Tuning a helical minibinder against a thioredoxin-like fold

The target, a thioredoxin-like fold domain-containing protein from Acetobacterium: MHEIWIIGTNPPCPRCGLLTHLIETIVSAENKAATVRHLAYTDPKASDFAHTQGLIPGTAKNVARLLDLPIDPVLLNQCYDRRDDPENLPYEPYNQFGWTYALDQYLQPYEQAAKGVGILMTPVLIINGQLKHAGSVPPLTDLTRWLNAL

The starting binder, 89 residues long: SRREAVRRFRRLLRRGDFEEMARLIERARAQGDDELVVALYVAFSLEVARNPSIRGSFSRHIERVRRRGESSPSEAALERLARIVRSLQ

The two are predicted to dock like this:
């Protein structure tokens, strides 16, 4: 039985919720022998895993604070308003939960900087105890490859 | 393009043309386009999660197919979609 962990926020942020839904959809459709477990980044088990990576778990907001590069709420709201962008496909139905491609693009610099400031940035994907991805929804190509290997 | 395929799939889903939906999945699988297959599963899952009417129509379709016992080229895709529906409950 394979084990998949998703570390995110509680309640789920848009990116954490989307990643969860993608994993559960693929595992169910393909009948993978895997369990999916969701952890808040504040859970001691999340801290324990992050410490094995030399990091602490955190969000884009935590990274922004450490970089002194604040998330601009006006720009963030503009990302949420870009529901009709063609780049949202195939996830466009998920827009109702606050995710858009523009949001991922806006947060990408924080994702890229996170490990440099000591943060294992949510959403985090762990498969069989191995860190696969952190800081964004992984590209479908990578996610498909990782899950097909199970 | 993959975007066009997803848009077509979503139109079929909203119209309840479940057999053509399943054929699109089987075509993508036959072509080895794993990304498109996953994109179609995701489009299905997100739509049925937010639309109980579509979820109900799909479940009734699956029951009709099972009752008739007919073999179909799209049967494997329909079963995978049925697993997605069960996981949402």
């Amino acid at each position: 039985m394979h084990e998949i962990w998703i570390i995110g926020t509680n309640p789920p942020c848009p990116r954490c919720g989307l990643l969860t839904h993608l994993i559960e959809t693929i595992v169910s459709a393909e009948n993978k022998a895997a369990t999916v477990r969701h952890l808040a980044y504040t859970d001691p088990k999340a801290s324990d895993f992050a410490h094995t990576q030399g990091l602490i778990p955190g969000t884009a907001k935590n990274v922004a604070r450490l970089l002194d590069l604040p998330i601009d709420p006006v720009l963030l709201n503009q990302c949420y308003d870009r529901r009709d962008d063609p780049e949202n496909l195939p996830y466009e139905p998920y827009n109702q939960f606050g995710w858009t491609y523009a949001l991922d693009q806006y947060l990408q610099p924080y994702e890229q900087a996170a490990k440099g400031v000591g943060i294992l940035m949510t959403p985090v994907l762990i498969i069989n105890g191995q860190l696969k991805h952190a800081g964004s929804v992984p590209p479908l190509t990578d996610l498909t490859r990782w899950l097909n290997a199970l | 393009s993959r975007r066009e395929a997803v848009r077509r799939f979503r139109r079929l889903l909203r119209r309840g043309d479940f057999e053509e939906m399943a054929r699109l999945i089987e075509r993508a699988r036959a072509q080895g386009d794993d990304e498109l297959v996953v994109a179609l599963y995701v489009a299905f899952s997100l739509e049925v999660a937010r639309n109980p009417s579509i979820r109900g129509s799909f479940s009734r379709h699956i029951e009709r197919v099972r009752r008739r016992g007919e073999s179909s080229p799209s049967e494997a895709a329909l079963e995978r979609l049925a697993r997605i529906v069960r996981s949402l409950q």

The site is mostly helical, spanning target residues His21 to Asn31, Leu89 to Phe97 and Leu140 to Asn148. The binder lays its third helix across it, with the first, second and fifth helices touching the flanks. Every structure and outcome here is computed, with each mutation's effect inferred from a predicted complex rather than measured. All mutations are in the binder, and each mutant is built on and compared with the incumbent, the best design so far.

How does predicted affinity change with Leu24 to Ile, Val42 to Met and Ser45 to Arg? It rises, and this mutant becomes the incumbent. On the third helix, Val42 touched only target Leu22, while the longer Met also reaches His21, Thr25 and Tyr94. Arg45 trades serine's hydrogen bond to target His21 for packing, keeps the bond to Thr25 and adds a salt bridge to Glu24. Position 24 makes no steady contact, so the other two probably share the gain.

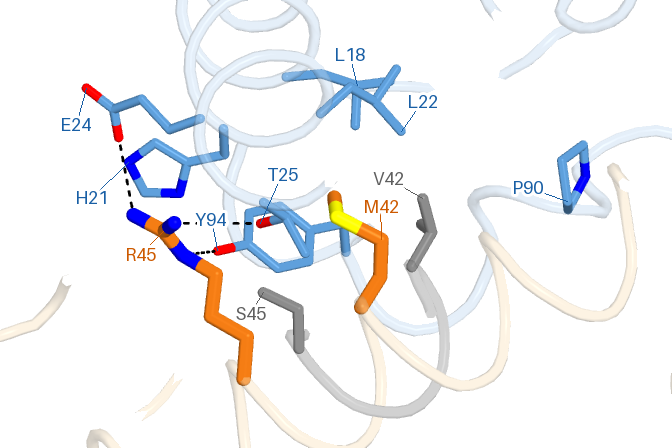
Val42 to Met and Ser45 to Arg near target His21, Leu22, Glu24 and Thr25, with old side chains gray, new ones orange and target residues blue. Dashes in these pictures mark polar contacts in a single prediction; the discussion ignores those that don't recur across predictions.

What do Ala39 to Leu and Arg67 to Ala do to affinity? They raise it in the prediction, and both are carried forward. Ala39 touched target Pro90, whereas leucine lies against Tyr91, Tyr94 and Leu140. Covering that hydrophobic patch is the likelier cause, since position 67, on the fourth helix, has no lasting target contact.

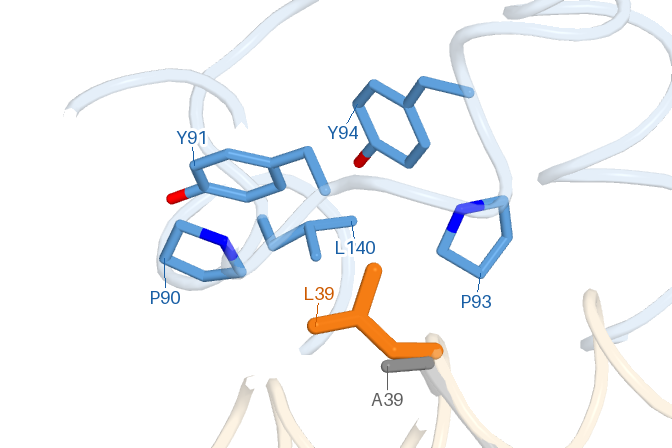
Ala39 to Leu among target Pro90, Tyr91, Tyr94 and Leu140.

Would Arg10 to Met, Glu35 to Asp and Arg83 to Glu leave binding unaffected? No, predicted binding drops sharply, and the mutant cannot be placed reliably. In the incumbent, Arg10 pairs with target Glu92, Glu35 rests on Leu140 and Thr141, and Arg83 hydrogen-bonds to the backbone of Ser28 and Ala29. Losing two positive charges beside acidic target residues may matter, but the three effects cannot be separated.

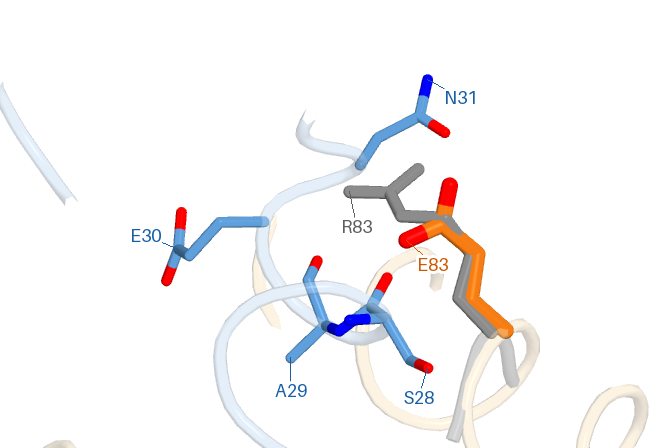
Arg83 to Glu, overlaid on the incumbent's pose, by target Ser28, Ala29, Glu30 and Asn31.

Do Arg3 to Gly, Arg29 to Glu and Leu39 to Asn help or harm? They harm predicted binding badly, again leaving no trustworthy arrangement. Arg3 had touched target Leu89. Glu29 would put a negative charge where arginine paired with target Glu30, and Asn39 would bring a polar group to the hydrophobic patch. Either could be costly.

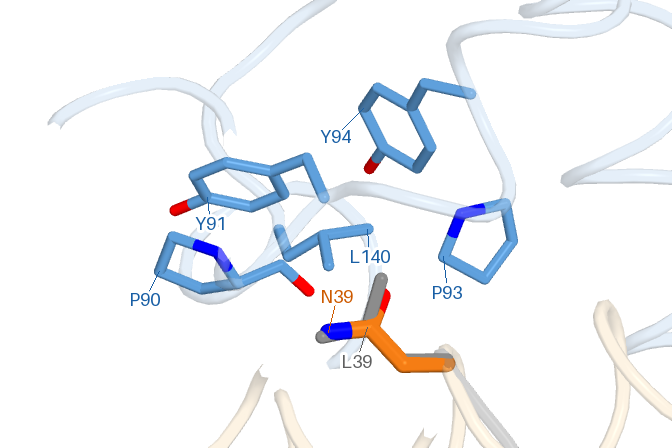
Leu39 to Asn, overlaid on the incumbent's pose, by target Tyr91, Tyr94 and Leu140.

Are Asp34 to Ser and Met42 to Pro expected to enhance or reduce affinity? They are expected to reduce it greatly. Ser34 swaps packing on target Thr144 for a hydrogen bond to Asn148. Pro42 still touches target His21, Leu22 and Thr25, but binder Arg10, Tyr41 and Arg45 each lose a polar contact. Proline lacks the backbone NH a helix needs, so it may distort this central one.

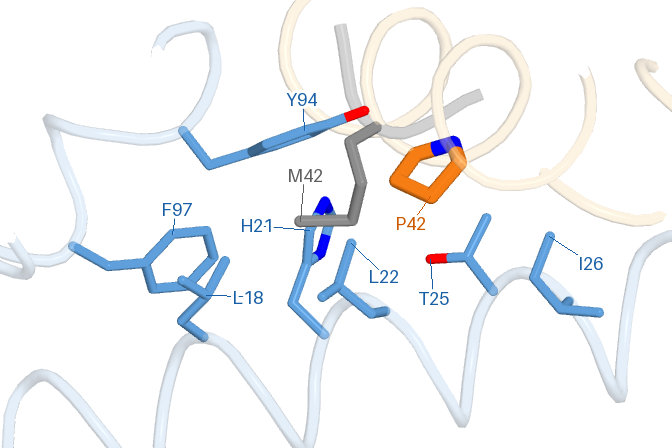
Met42 to Pro near target His21, Leu22, Thr25 and Tyr94.

What happens to predicted affinity with Arg2 to Phe? It holds steady, so the incumbent stays. The ring reaches target Pro90 where arginine had no steady partner, but this contact at the binder's tip seems to add little.

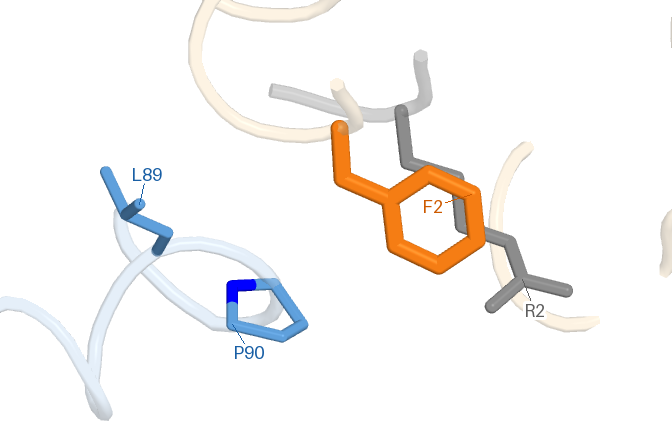
Arg2 to Phe beside target Leu89 and Pro90.

What does Leu46 to Gln do to affinity? It raises predicted affinity, giving a new incumbent. Leucine, on the third helix, touched target Gln96 and Phe97; glutamine touches only Gln96. Binder Met42 gains a backbone hydrogen bond to that residue, while binder Arg45 loses its links to target Glu24 and Thr25. A polar side chain may let the helix settle better beside the target's glutamine.

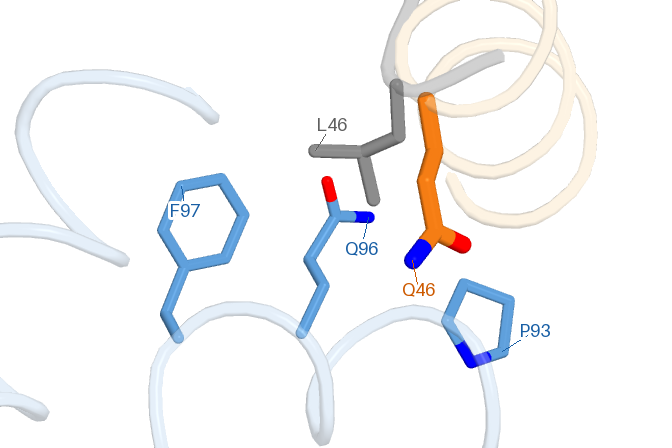
Leu46 to Gln near target Pro93, Gln96 and Phe97.

Is it true that Met42 to Leu leaves binding unaffected? No, modelled binding drops. Leucine keeps target His21 and Leu22 and finds Tyr91, but loses Thr25, Phe97 and the backbone bond to Gln96. Methionine's longer, unbranched chain probably spans this space better.

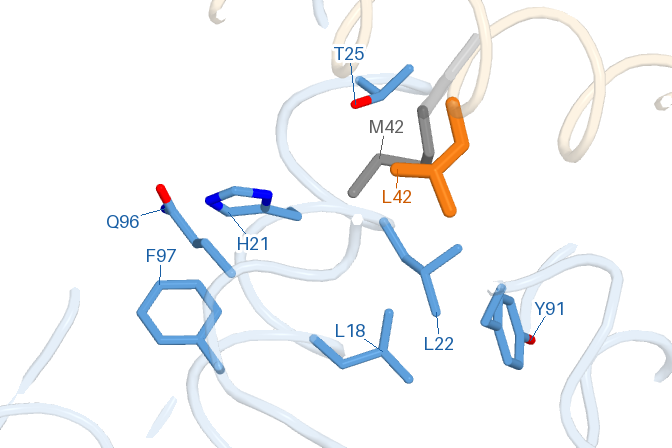
Met42 to Leu among target His21, Leu22, Thr25, Tyr91 and Phe97.

Do Arg10 to Tyr and Arg83 to Phe help or harm binding? They harm it in the prediction. Tyr10 lies against target Glu92 and Pro93 without a salt bridge, and Phe83 touches Ala29 and Asn31 without backbone hydrogen bonds. Aromatic packing seems a poor substitute for at least one of these arginines.

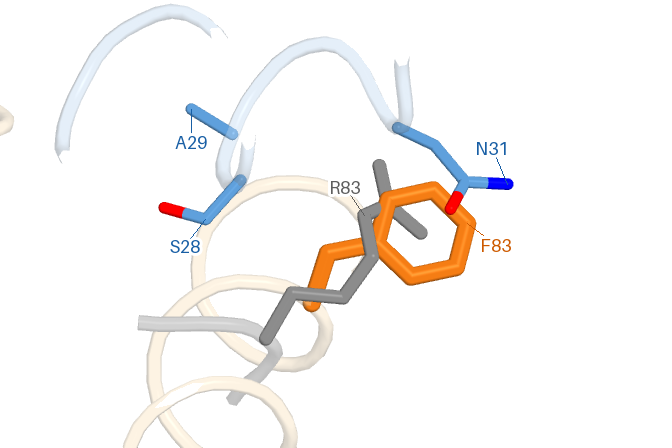
Arg83 to Phe by target Ser28, Ala29 and Asn31.

Should Arg3 to Lys, Asp34 to Met and Ile84 to Thr enhance or reduce affinity? They are expected to reduce it a great deal. Lys3 keeps target Leu89, but Met34 only grazes Thr144, where aspartate packed. On the fifth helix, the smaller Thr84 keeps target Ala29 and loses Thr25. Binder Arg10's salt bridge also goes, and no single mutation can be blamed.

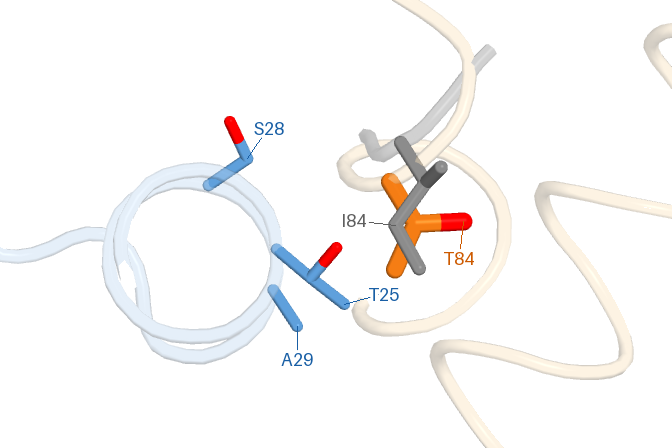
Ile84 to Thr near target Thr25, Ser28 and Ala29.

How does predicted affinity respond to Arg3 to Glu? It stays about level. Glutamate touches target Leu89 just as arginine did, suggesting that charge matters little here.

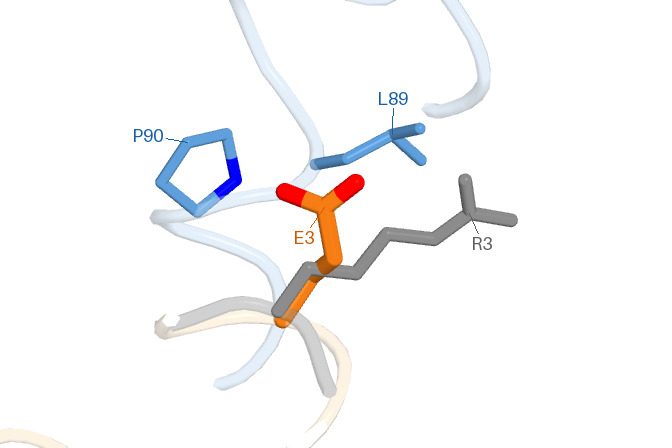
Arg3 to Glu beside target Leu89 and Pro90.

And what does Arg3 to Tyr do? It leaves predicted affinity alone. The ring keeps target Leu89 and adds Glu92, with no evident benefit.

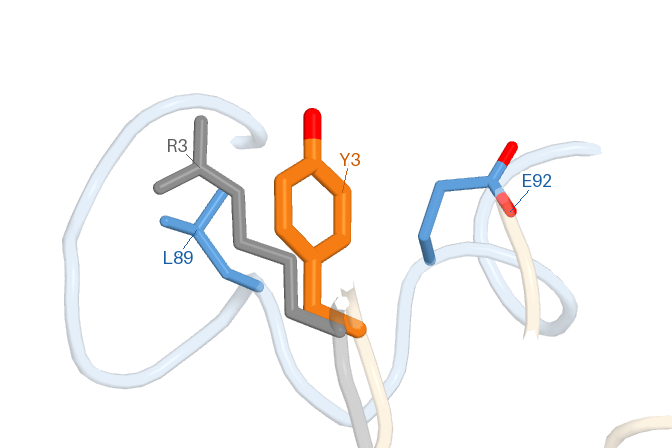
Arg3 to Tyr beside target Leu89 and Glu92.

Would Arg83 to Lys leave binding unaffected? No, predicted binding falls. Lysine keeps the charge but touches only target Asn31, giving up the backbone bonds to Ser28 and Ala29. Arginine's reach and multiple hydrogen-bond donors probably matter more than charge alone.

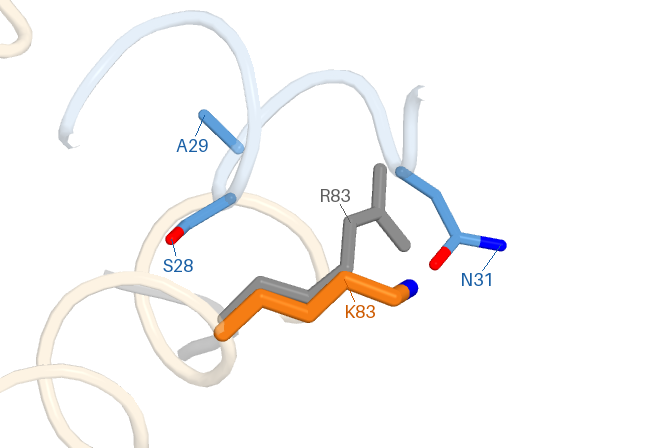
Arg83 to Lys by target Ser28, Ala29 and Asn31.

Does Arg29 to Trp help or harm? It harms predicted binding severely. This second-helix position loses its salt bridge to target Glu30, and tryptophan finds no steady partner. Binder Arg10's bridge disappears too, hinting that Arg29 helps position the whole interface.

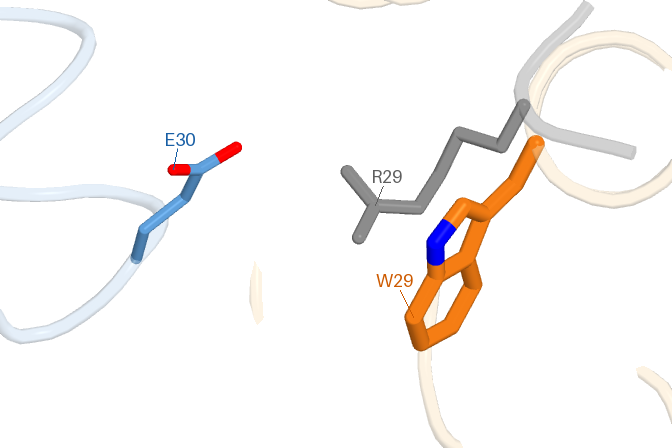
Arg29 to Trp near target Glu30.

Is Glu35 to Asn expected to enhance or reduce affinity? It is expected to reduce it. Asparagine stays on target Leu140 and gains hydrogen bonds to Thr141 and Thr144, but binder Val6 and Asp34 lose packing and Arg10 loses its bridge. The shorter side chain may buy its bonds at the expense of fit elsewhere.

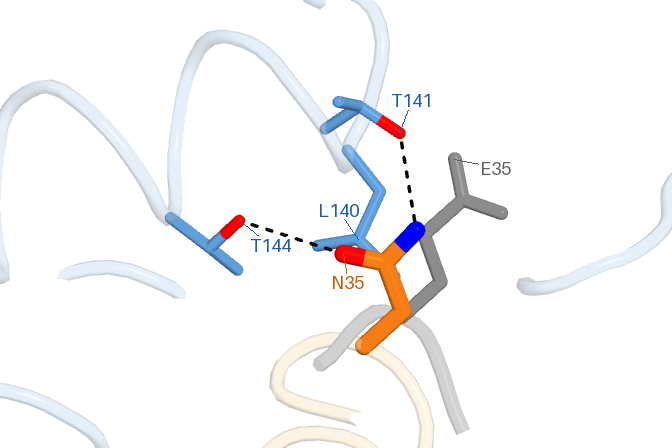
Glu35 to Asn by target Leu140, Thr141 and Thr144.

Where does predicted affinity go with Val6 to Leu and Tyr41 to His? It falls. Position 6 moves from target Pro93 to Pro90. His41 keeps target Ala29 but loses tyrosine's packing on Thr25 and hydrogen bond to Glu30. The shorter ring is a plausible cause, though it is not tested alone.

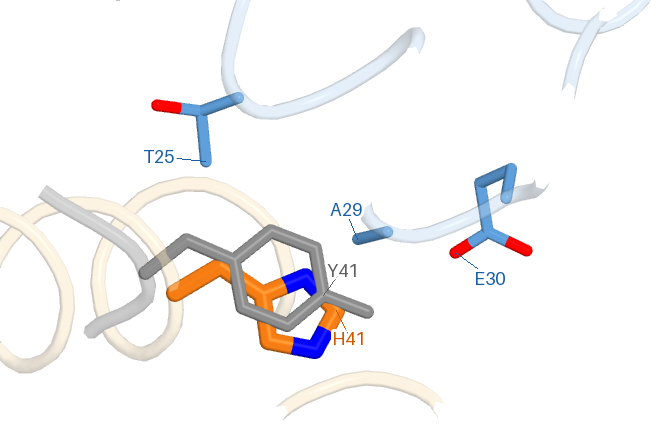
Tyr41 to His near target Thr25, Ala29 and Glu30.

What do Asp34 to Thr, Leu39 to Phe and Ala43 to Arg do to affinity? They lower it in the prediction. Thr34 only brushes target Thr144, Phe39 trades Pro93 for Pro90 and Tyr91, and Arg43 gains a salt bridge to Glu92. Binder Met42 loses its backbone bond to target Gln96, but these mixed changes give no clear explanation.

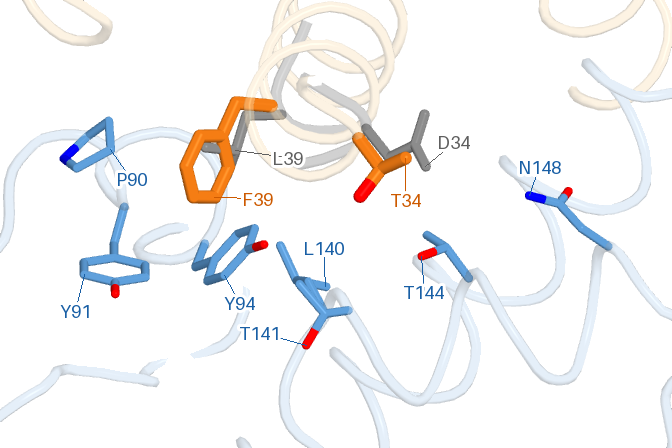
Leu39 to Phe and Asp34 to Thr near target Tyr91, Tyr94, Leu140 and Thr144.

Is it true that Arg3 to Pro leaves binding unaffected? Yes, predicted binding is essentially unchanged. Proline touches target Leu89 and Pro90, and is probably tolerated because a helix's first turn does not need its backbone NH.

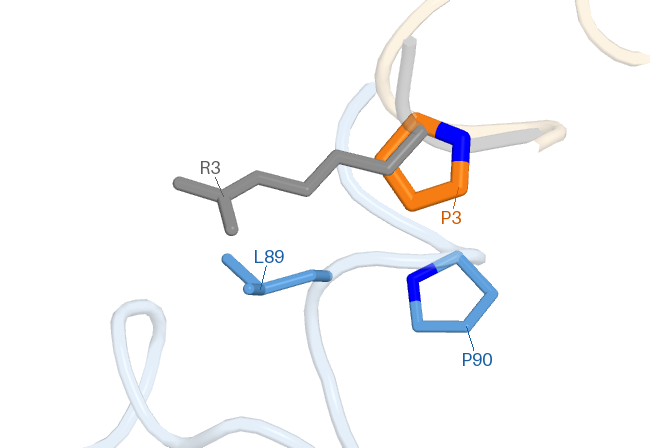
Arg3 to Pro beside target Leu89 and Pro90.

Do Gln46 to Leu and Arg83 to Gly help or harm? They harm predicted binding greatly, and the binder shifts on the target. Leu46 adds target Pro93 and Phe97, but binder Met42's bond to Gln96 disappears. Gly83 forfeits arginine's hydrogen bonds and barely reaches target Ser28. Earlier single mutants suggest that both changes contribute.

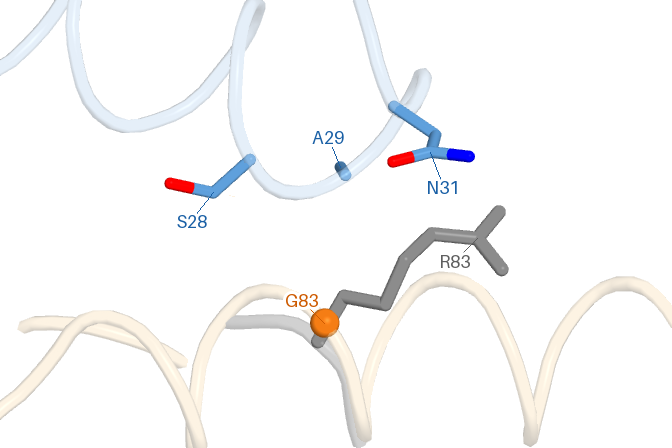
Arg83 to Gly by target Ser28, Ala29 and Asn31.

The best design is the Leu46 to Gln mutant, which also carries Ile24, Leu39, Met42, Arg45 and Ala67. Its modelled interface is confident, and it is predicted to bind far better than the start.

Its sequence: SRREAVRRFRRLLRRGDFEEMARIIERARAQGDDELVVLLYMAFRQEVARNPSIRGSFSRHIERVRARGESSPSEAALERLARIVRSLQ

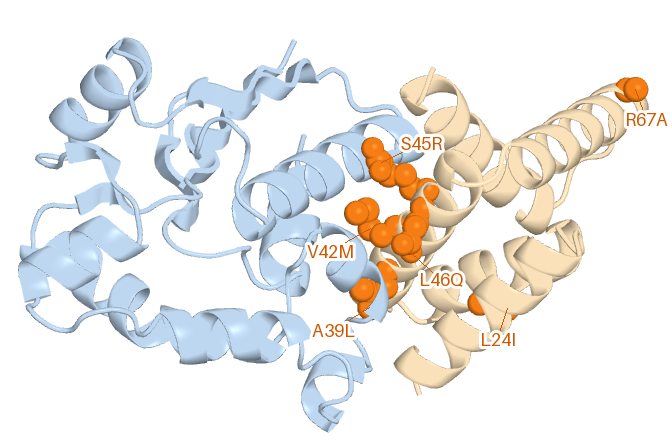
The final complex, with the target pale blue, the binder pale orange and side chains that differ from the start as orange spheres.

So what does this target want? At the center, the predictions favor a long, flexible hydrophobic side chain, binder Met42, across target His21, Leu22, Thr25 and Phe97, and a polar Gln46 beside target Gln96. Binder Leu39 on target Tyr94 and Leu140, and Arg45 on target His21, also look useful, though neither is tested alone.

Around that core, they favor binder Arg29 paired with target Glu30, Arg83 bonded to the backbone of target Ser28 and Ala29, and Glu over Asn at binder position 35. Binder Arg10, Asp34, Tyr41 and Ile84 seem worth keeping, on the weaker evidence of combined mutations. Binder positions 2 and 3 are forgiving. The predictions argue against replacing the anchoring arginines, even with lysine at 83, against proline in the middle of the third helix, and against assuming that an extra contact means a better binder.